# Reading a minibinder interface on a MaoC family dehydratase

The target was a MaoC family dehydratase from Pseudomonadota.

Target sequence: MQAPTYFWEDIDPGFEIETAHHKATTEEIIEFAQEFDPQPFHLDAEAAKDSLLGGLCASGWHICSLSMRLVYDALISKCAAQGSPGIEEVRWRKPLFVEDTVRVKVSVLEKRSSASKPGIGLIRWQWEMLNQNDETISLLTCWIMMSKRPQQMDATSEETA

Starting binder: MEELELRLVALMPYKAKGKEVTFVAYKPRESVNGIKILSFILFIEEKGSRAELRLYYKKDGKVVEKSMEAEISPDYDKISNEEVIKLIEKLLE

Predicted complex (target, then binder):
Amino acid sequence: MQAPTYFWEDIDPGFEIETAHHKATTEEIIEFAQEFDPQPFHLDAEAAKDSLLGGLCASGWHICSLSMRLVYDALISKCAAQGSPGIEEVRWRKPLFVEDTVRVKVSVLEKRSSASKPGIGLIRWQWEMLNQNDETISLLTCWIMMSKRPQQMDATSEETA
Amino acid sequence: MEELELRLVALMPYKAKGKEVTFVAYKPRESVNGIKILSFILFIEEKGSRAELRLYYKKDGKVVEKSMEAEISPDYDKISNEEVIKLIEKLLE
């Protein structure tokens, strides 16, 4: 299996990437809502047109899940990631409508070492989902734990042995 | 033909087209006449026995929507599988 590209030490404030694009479909929006958030405006176009949201759109939780998938494919799959202690905040700014195309801009806000878990650090991320018009759909701020680089035994042994 | 199995995914009050309705949504588990059914929805009027029905299904890789109006049994929160299947079949005609 491939070793991680990024350890905690490799990612600093100022780091930014954008994910691939994703086009939201009627089928995916309905299927997510049927399982997790079956409100009328996530299940039916006419009901949604009458709603404050104005059209068939994804659940806010679908937006979070999609953001996670896009960021996973672009970045997290290459990181020595060890999970997350939590999401600090989610703000849903605009609906994600059927046929919208989205991407996520990823940036690092801060990082710190774990006092309780040697060899682990934390990175505070911002994930901004943007639609085809560069309008913000959501802002998600979260912490992710990452492994630090293992100490090289060979390098240490050569210097001291 | 196999009997259609339905999962109730939503039952809640709602206001649609200025009317107070009960929103009822089902997820069928199986195809109907070889057609994959994505969603079946009823907007049952609070007054009387009328409802607007909506069906989402896949045809040639695309989601298609159909609608009709119908009369629904007075006890709409316990609509039988037989009744739902007949309504879906009518929508598919």
């Amino acid at each position: 299996m491939q070793a991680p590209t990024y350890f905690w030490e490799d990612i600093d404030p100022g780091f930014e990437i954008e994910t691939a694009h994703h086009k939201a479909t009627t089928e995916e929006i309905i299927e997510f809502a049927q399982e997790f958030d079956p409100q009328p405006f996530h299940l039916d176009a006419e009901a949604a047109k009458d709603s404050l949201l104005g059209g068939l759109c994804a659940s806010g939780w679908h937006i979070c899940s999609l953001s996670m998938r896009l960021v996973y494919d672009a970045l997290i799959s290459k990181c020595a990631a060890q999970g997350s202690p939590g999401i600090e905040e989610v703000r849903w700014r605009k609906p994600l409508f059927v046929e919208d195309t989205v991407r996520v801009k990823v940036s690092v806000l801060e990082k710190r070492s774990s006092a309780s878990k040697p060899g682990i650090g934390l990175i505070r991320w911002q994930w901004e989902m943007l639609n085809q018009n560069d309008e913000t759909i959501s802002l998600l701020t979260c912490w992710i734990m990452m492994s630090k680089r293992p100490q090289q035994m060979d390098a240490t042994s050569e210097e001291t042995a | 033909m196999e009997e259609l199995e339905l999962r109730l995914v939503a039952l809640m009050p709602y206001k649609a087209k200025g009317k107070e309705v009960t929103f009822v949504a089902y997820k069928p588990r199986e195809s109907v006449n070889g057609i994959k059914i994505l969603s079946f929805i009823l907007f049952i009027e609070e007054k009387g026995s009328r409802a607007e029905l909506r069906l989402y299904y896949k045809k040639d890789g695309k989601v298609v929507e159909k609608s009709m109006e119908a009369e629904i049994s007075p006890d709409y929160d316990k609509i039988s599988n037989e009744e739902v299947i007949k309504l879906i079949e009518k929508l598919l005609e």

All structures and outcomes here were computed, so every statement about binding is a prediction and not a measurement.

## 1. R7A+K27R+F43V

This mutant scored below the parent sequence. In the binder's first strand, Arg7 had formed a salt bridge with target Glu35, which alanine could not do. Valine at 43, in strand 3, lost phenylalanine's packing against target Asp44 and Ala47. Arg27 kept lysine's contacts with target Gln34 and Glu35, making the two truncations the likelier causes.

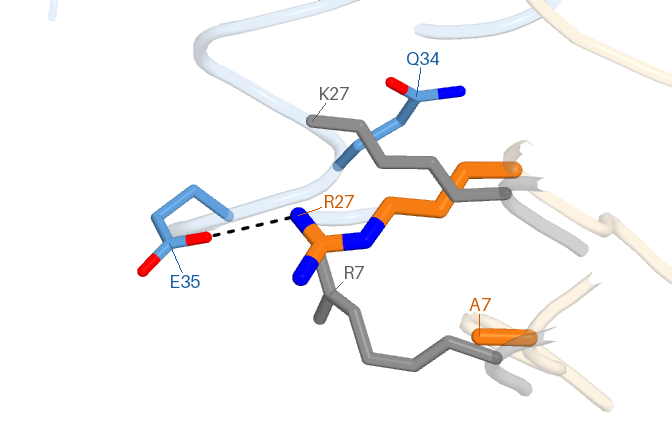
K27R and R7A near target Gln34 and Glu35, with old side chains gray, new ones orange and target residues blue. Dashes in these pictures mark polar contacts in a single prediction; the text follows the consensus of the predictions, so the two can differ.

## 2. A10L+S39D+Y56H

The predicted effect was strongly negative, and no reliable binding arrangement emerged. Binder Tyr56, in strand 4, had packed against target Ile30 and Asp44 and hydrogen-bonded to Asp44 and the Ala45 backbone. Histidine may be too short for that job, though added bulk beside target Pro38 or a new carboxylate facing an acidic surface could also have mattered.

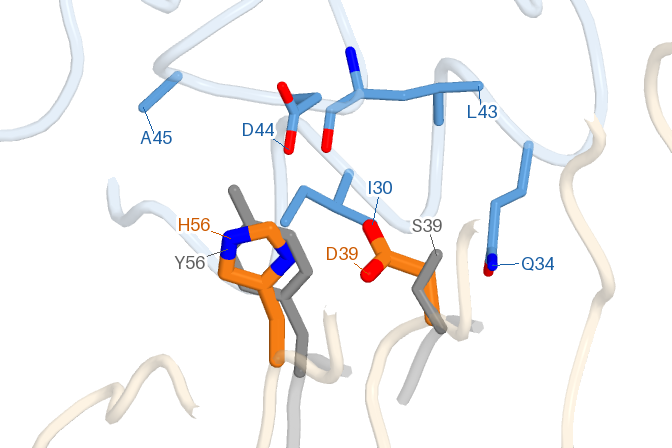
Y56H and S39D with target Ile30, Gln34, Leu43, Asp44 and Ala45.

## 3. L38R+I41S

These changes were predicted to be very harmful, leaving the binder's placement uncertain. In strand 3, Leu38 had rested against target Glu27, Ile30 and Glu31, and Ile41 against target Leu43. Making both polar probably weakened this hydrophobic packing.

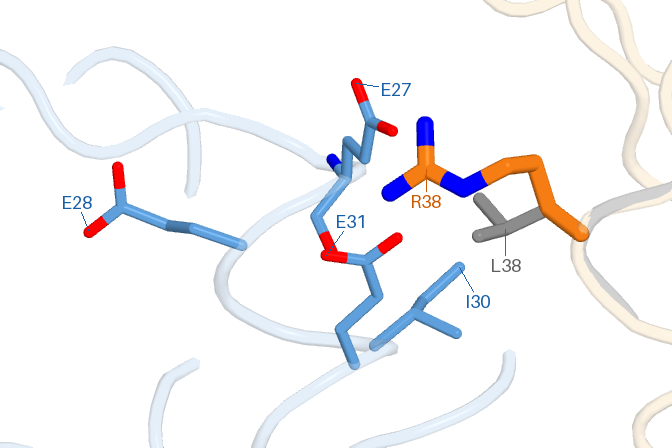
L38R, laid onto the parent's pose, with target Glu27, Glu28, Ile30 and Glu31.

## 4. F23V+Y56I

The mutant scored below its parent. Valine at 23, in strand 2, still reached target Pro40 but no longer Leu43. Ile56 kept contact with target Ile30 but, lacking a hydroxyl, lost tyrosine's hydrogen bonds. Both aromatic rings had covered more of the target than their replacements did.

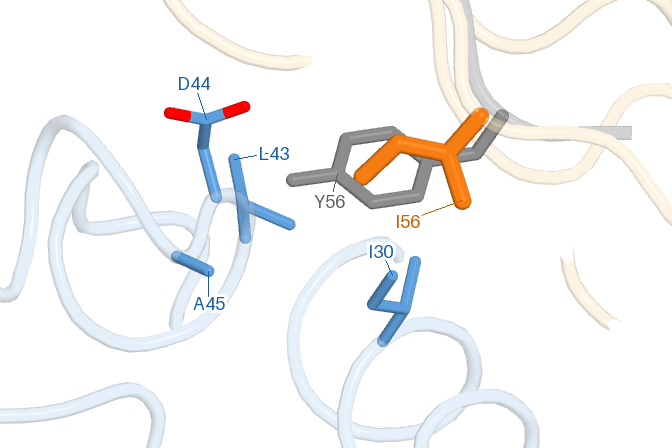
Y56I with target Ile30, Leu43, Asp44 and Ala45.

## 5. L38V+S39P

Here the predicted effect was strongly negative, with no dependable model of the complex. Valine has less reach than leucine, and proline lacks a backbone NH and distorts strands. It may have disturbed the neighboring hydrogen bond from the binder's backbone at 38 to target Gln34.

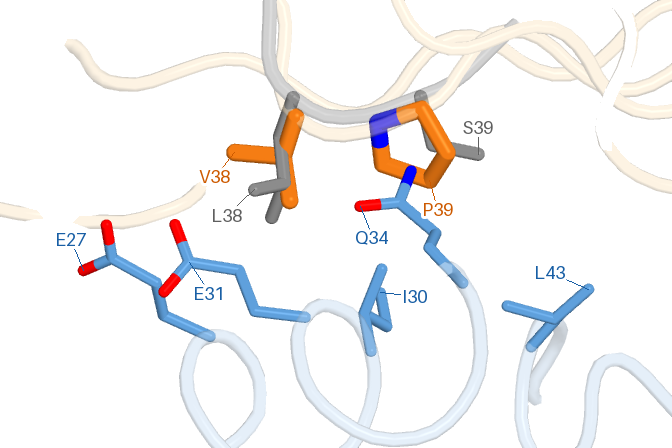
L38V and S39P, laid onto the parent's pose, with target Glu27, Ile30, Glu31, Gln34 and Leu43.

## 6. Y14Q+S39T

This pair was predicted to be harmful. Binder Tyr14, in strand 1, had packed against target Pro40 and Ala47 and hydrogen-bonded to the Ala47 backbone, while glutamine kept only the Pro40 contact. Thr39 packed against target Ile30, which serine had only grazed, but that apparently did not compensate.

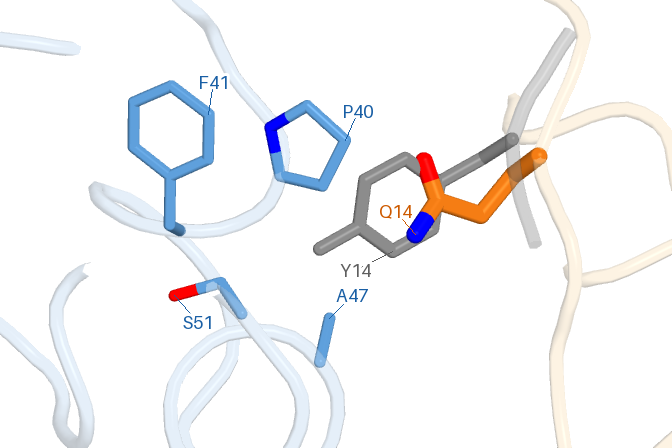
Y14Q with target Pro40, Phe41, Ala47 and Ser51.

## 7. M12D+Y26E+S39N

The mutant scored far below the parent sequence and could not be placed confidently on the target. Binder Met12 had lain against target Pro40, a poor neighbor for aspartate, while Tyr26 and Ser39 had been marginal contacts. The added carboxylates may also have been repelled by the target's acidic face.

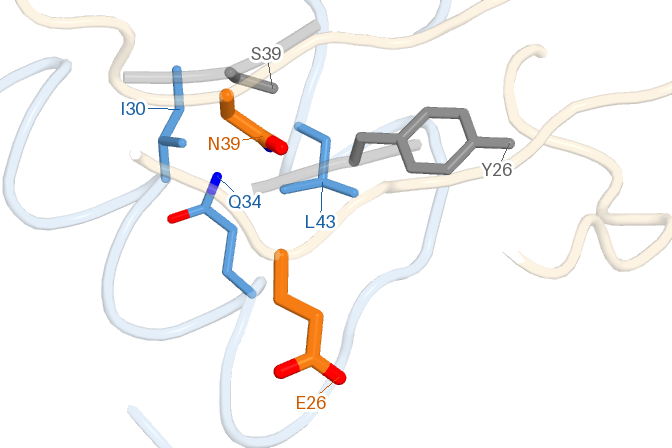
S39N and Y26E, laid onto the parent's pose, with target Ile30, Gln34 and Leu43.

## 8. L38H+Y56S

A large negative effect was predicted. Binder His38 kept the backbone hydrogen bond to target Gln34 and the packing against Glu27, but lost Ile30 and Glu31. Ser56 only brushed target Ile30 and made none of tyrosine's hydrogen bonds. Leaving Ile30 so uncovered was plausibly costly.

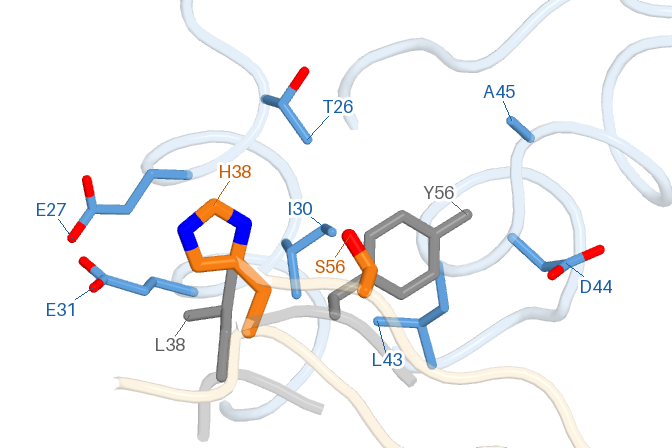
L38H and Y56S with target Thr26, Glu27, Ile30, Glu31, Leu43, Asp44 and Ala45.

## 9. R7N+I41T+E65W

This combination was predicted to be very harmful. Binder Thr41 traded packing against target Leu43 for a hydrogen bond to Asp44. Trp65, in strand 5, removed a negative charge near target Asp44 and packed against Glu46. These gains seemingly failed to offset the losses, which included the salt bridges from binder Arg7 and Lys17.

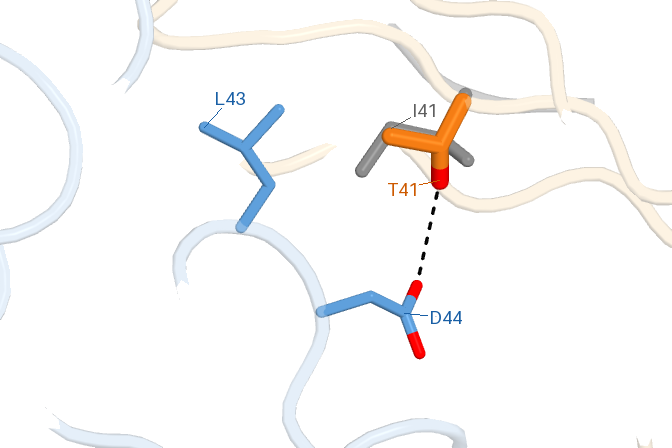
I41T with target Leu43 and Asp44.

## 10. A10W+V63P

The mutant scored below the parent. Binder Trp10 spread over target Pro38, Gln39 and Pro40, where alanine had met only Pro38. However, proline at 63 lost valine's contact with target Glu27 and may have distorted strand 5. Binder Lys27 also lost its salt bridge to target Glu35.

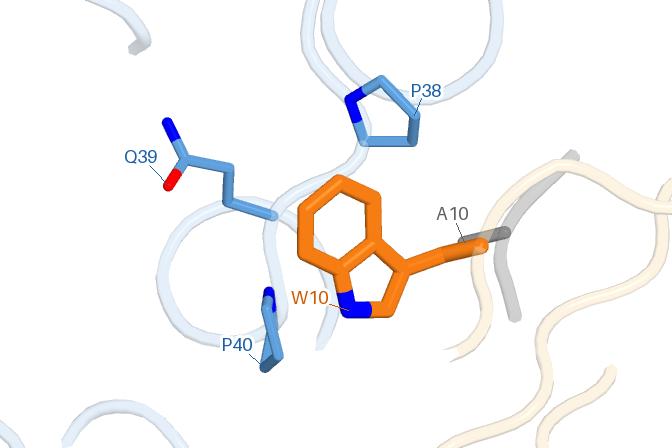
A10W with target Pro38, Gln39 and Pro40.

## 11. M12L+E30G

The predicted effect was positive, and this mutant became the parent sequence. The contacts did not explain why. Binder Leu12 touched target Pro40 less than methionine had, and loop position 30 had no persistent contact before or after. Glycine might suit that loop, or losing a negative charge might help, but neither change was tested alone.

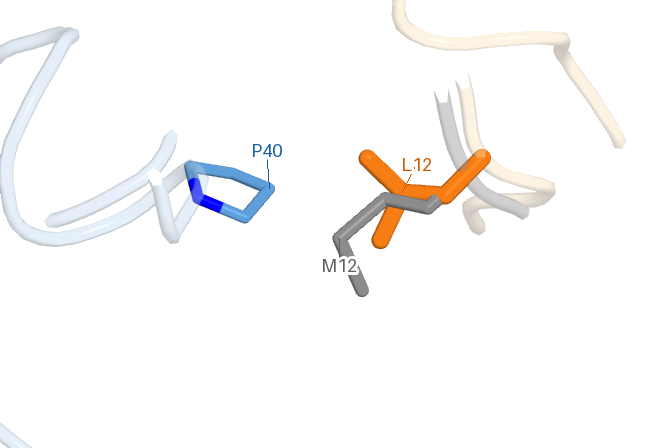
M12L with target Pro40.

## 12. R7G+A10S+L38K

This mutant scored far below the new parent. Binder Lys38 formed salt bridges with target Glu27 and Glu31, and Ser10 hydrogen-bonded to the target's Pro38 backbone. Yet leucine's packing against Ile30 and Glu31 disappeared, as did Arg7's salt bridge. Exposed polar contacts compete with water and may repay such losses poorly, and glycine could also have loosened strand 1.

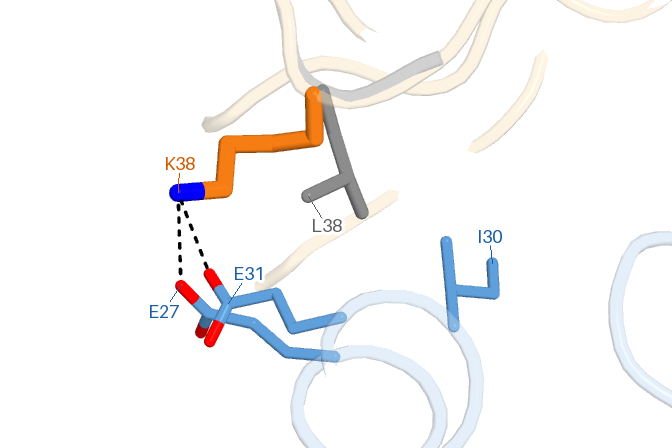
L38K with target Glu27, Ile30 and Glu31.

## 13. A16F+G48S+E93S

These changes were predicted to be helpful, and all were carried into the parent sequence. In strand 1, Ala16 had made no lasting contact, whereas phenylalanine packed against target Glu46 and Ala47, even as binder Tyr14 let go of Ala47. Both serines sat in loops without steady target contact. The ring was the most visible explanation, though its effect was not isolated.

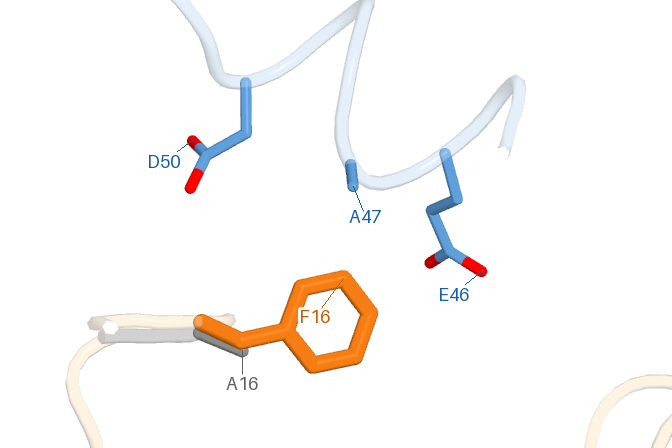
A16F with target Glu46, Ala47 and Asp50.

## 14. F43L+R54Y+V63D

The predicted effect was negative. Binder Tyr54, in strand 4, preserved arginine's packing against target Asp44 and Glu46 but lost the salt bridges to both. Leu43 made little of phenylalanine's contact. Asp63 hydrogen-bonded to the backbone of target Thr26 and Glu27 but put its charge beside Glu27, so the overall charge match probably worsened.

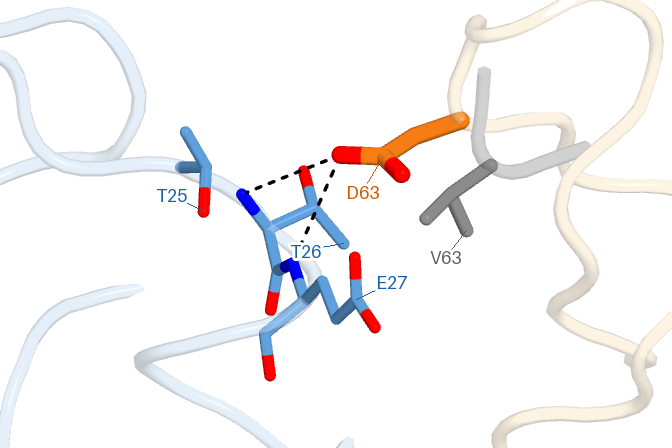
V63D with target Thr25, Thr26 and Glu27.

## 15. S39V+I41N

The mutant scored far below the parent. Binder Val39 packed against target Asp44, whereas serine had lain near Ile30 and Gln34, and Asn41 lost isoleucine's contact with target Leu43. Binder Leu38 also lost its packing against target Glu27, Ile30 and Glu31, suggesting that strand 3 had shifted.

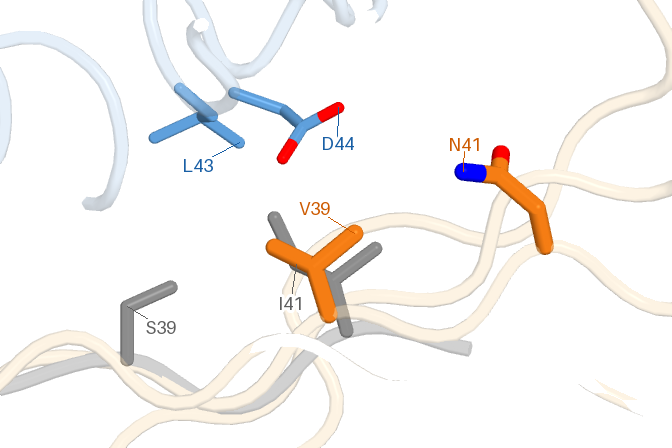
S39V and I41N with target Leu43 and Asp44, the old binder laid onto the new pose.

## 16. I41N+I44V

This pair was predicted to be harmless but brought no gain, so the parent was kept. Binder Asn41 only skimmed target Leu43, and position 44 made no steady contact. Leu38 lost some packing, while Tyr14 regained its contacts with target Ala47. Asparagine could thus be tolerated at 41, pointing to S39V, alone or in combination, as the problem in mutant 15.

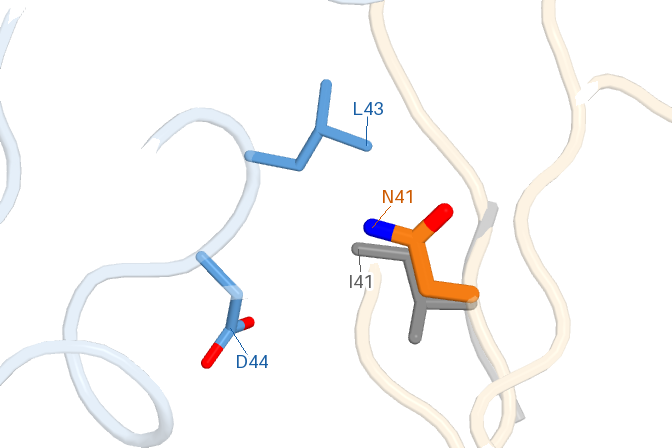
I41N with target Leu43 and Asp44.

## 17. K47G+R50S

The predicted effect was neutral, and the parent again stayed. Neither binder position, 47 in a loop or 50 in strand 4, contacted the target consistently before or after. Positive charge away from the interface apparently contributed little.

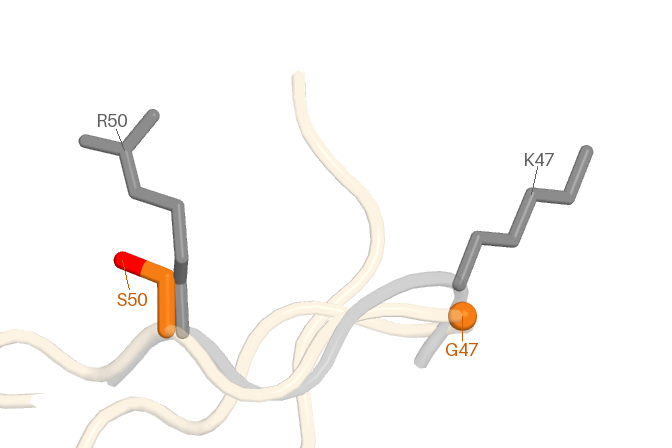
K47G and R50S, with no target residue close enough to be drawn.

## 18. A25S+I41N+E65V

These changes were predicted to be very harmful, and no trustworthy complex was obtained. Binder Ala25 and Ile41 had both faced target Leu43, so making both polar may have been more than that site tolerated. Valine at 65 removed a like charge near target Asp44, but its own effect could not be separated.

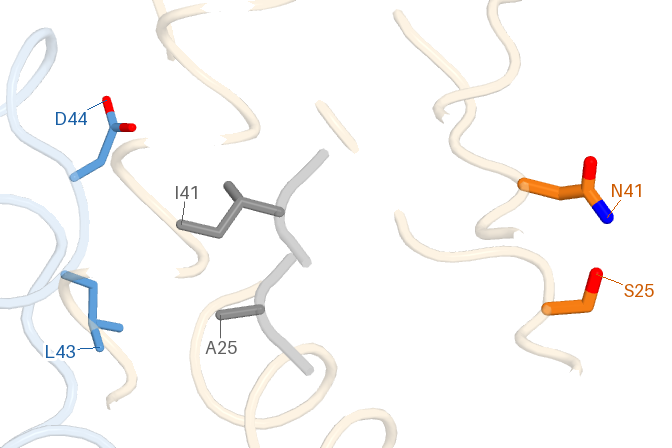
I41N and A25S, laid onto the parent's pose, with target Leu43 and Asp44.

## What this target wants from a binder

The best design was mutant 13, carrying M12L+A16F+E30G+G48S+E93S. It scored far above the starting binder, with a confidently predicted interface.

Final binder: MEELELRLVALLPYKFKGKEVTFVAYKPRGSVNGIKILSFILFIEEKSSRAELRLYYKKDGKVVEKSMEAEISPDYDKISNEEVIKLIEKLLS

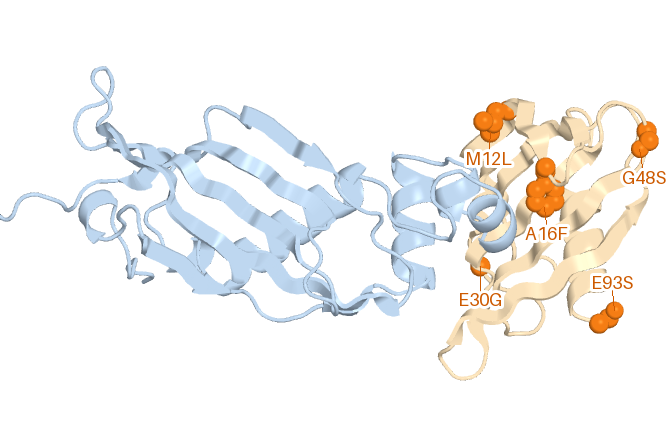
The final complex, with the target pale blue, the binder pale orange and side chains that differ from the start as orange spheres.

The predictions favor a sheet that covers the target's exposed nonpolar groups and meets its acids with positive charges. Since changes came in groups, each positional preference is an inference.

In the binder, leucine at 38 and tyrosine at 56 appear central: both cover target Ile30, and the tyrosine hydrogen-bonds to Asp44 and Ala45. Every mutant replacing either scored lower. Aromatic rings at 14, 16, 23 and 43 suit the target's stretch from Pro40 to Ala47. Position 41 can tolerate asparagine if its surroundings are kept, while 39 seems best left as serine.

The favored basic residues are Arg7 and Lys27 facing target Glu35, Lys17 facing Glu46, Arg54 facing Asp44 and Glu46, and Lys58 facing Glu27. The predictions argue against shrinking the contacting rings, trading Leu38's packing for salt bridges, adding carboxylates to the binding face, and placing proline in its strands.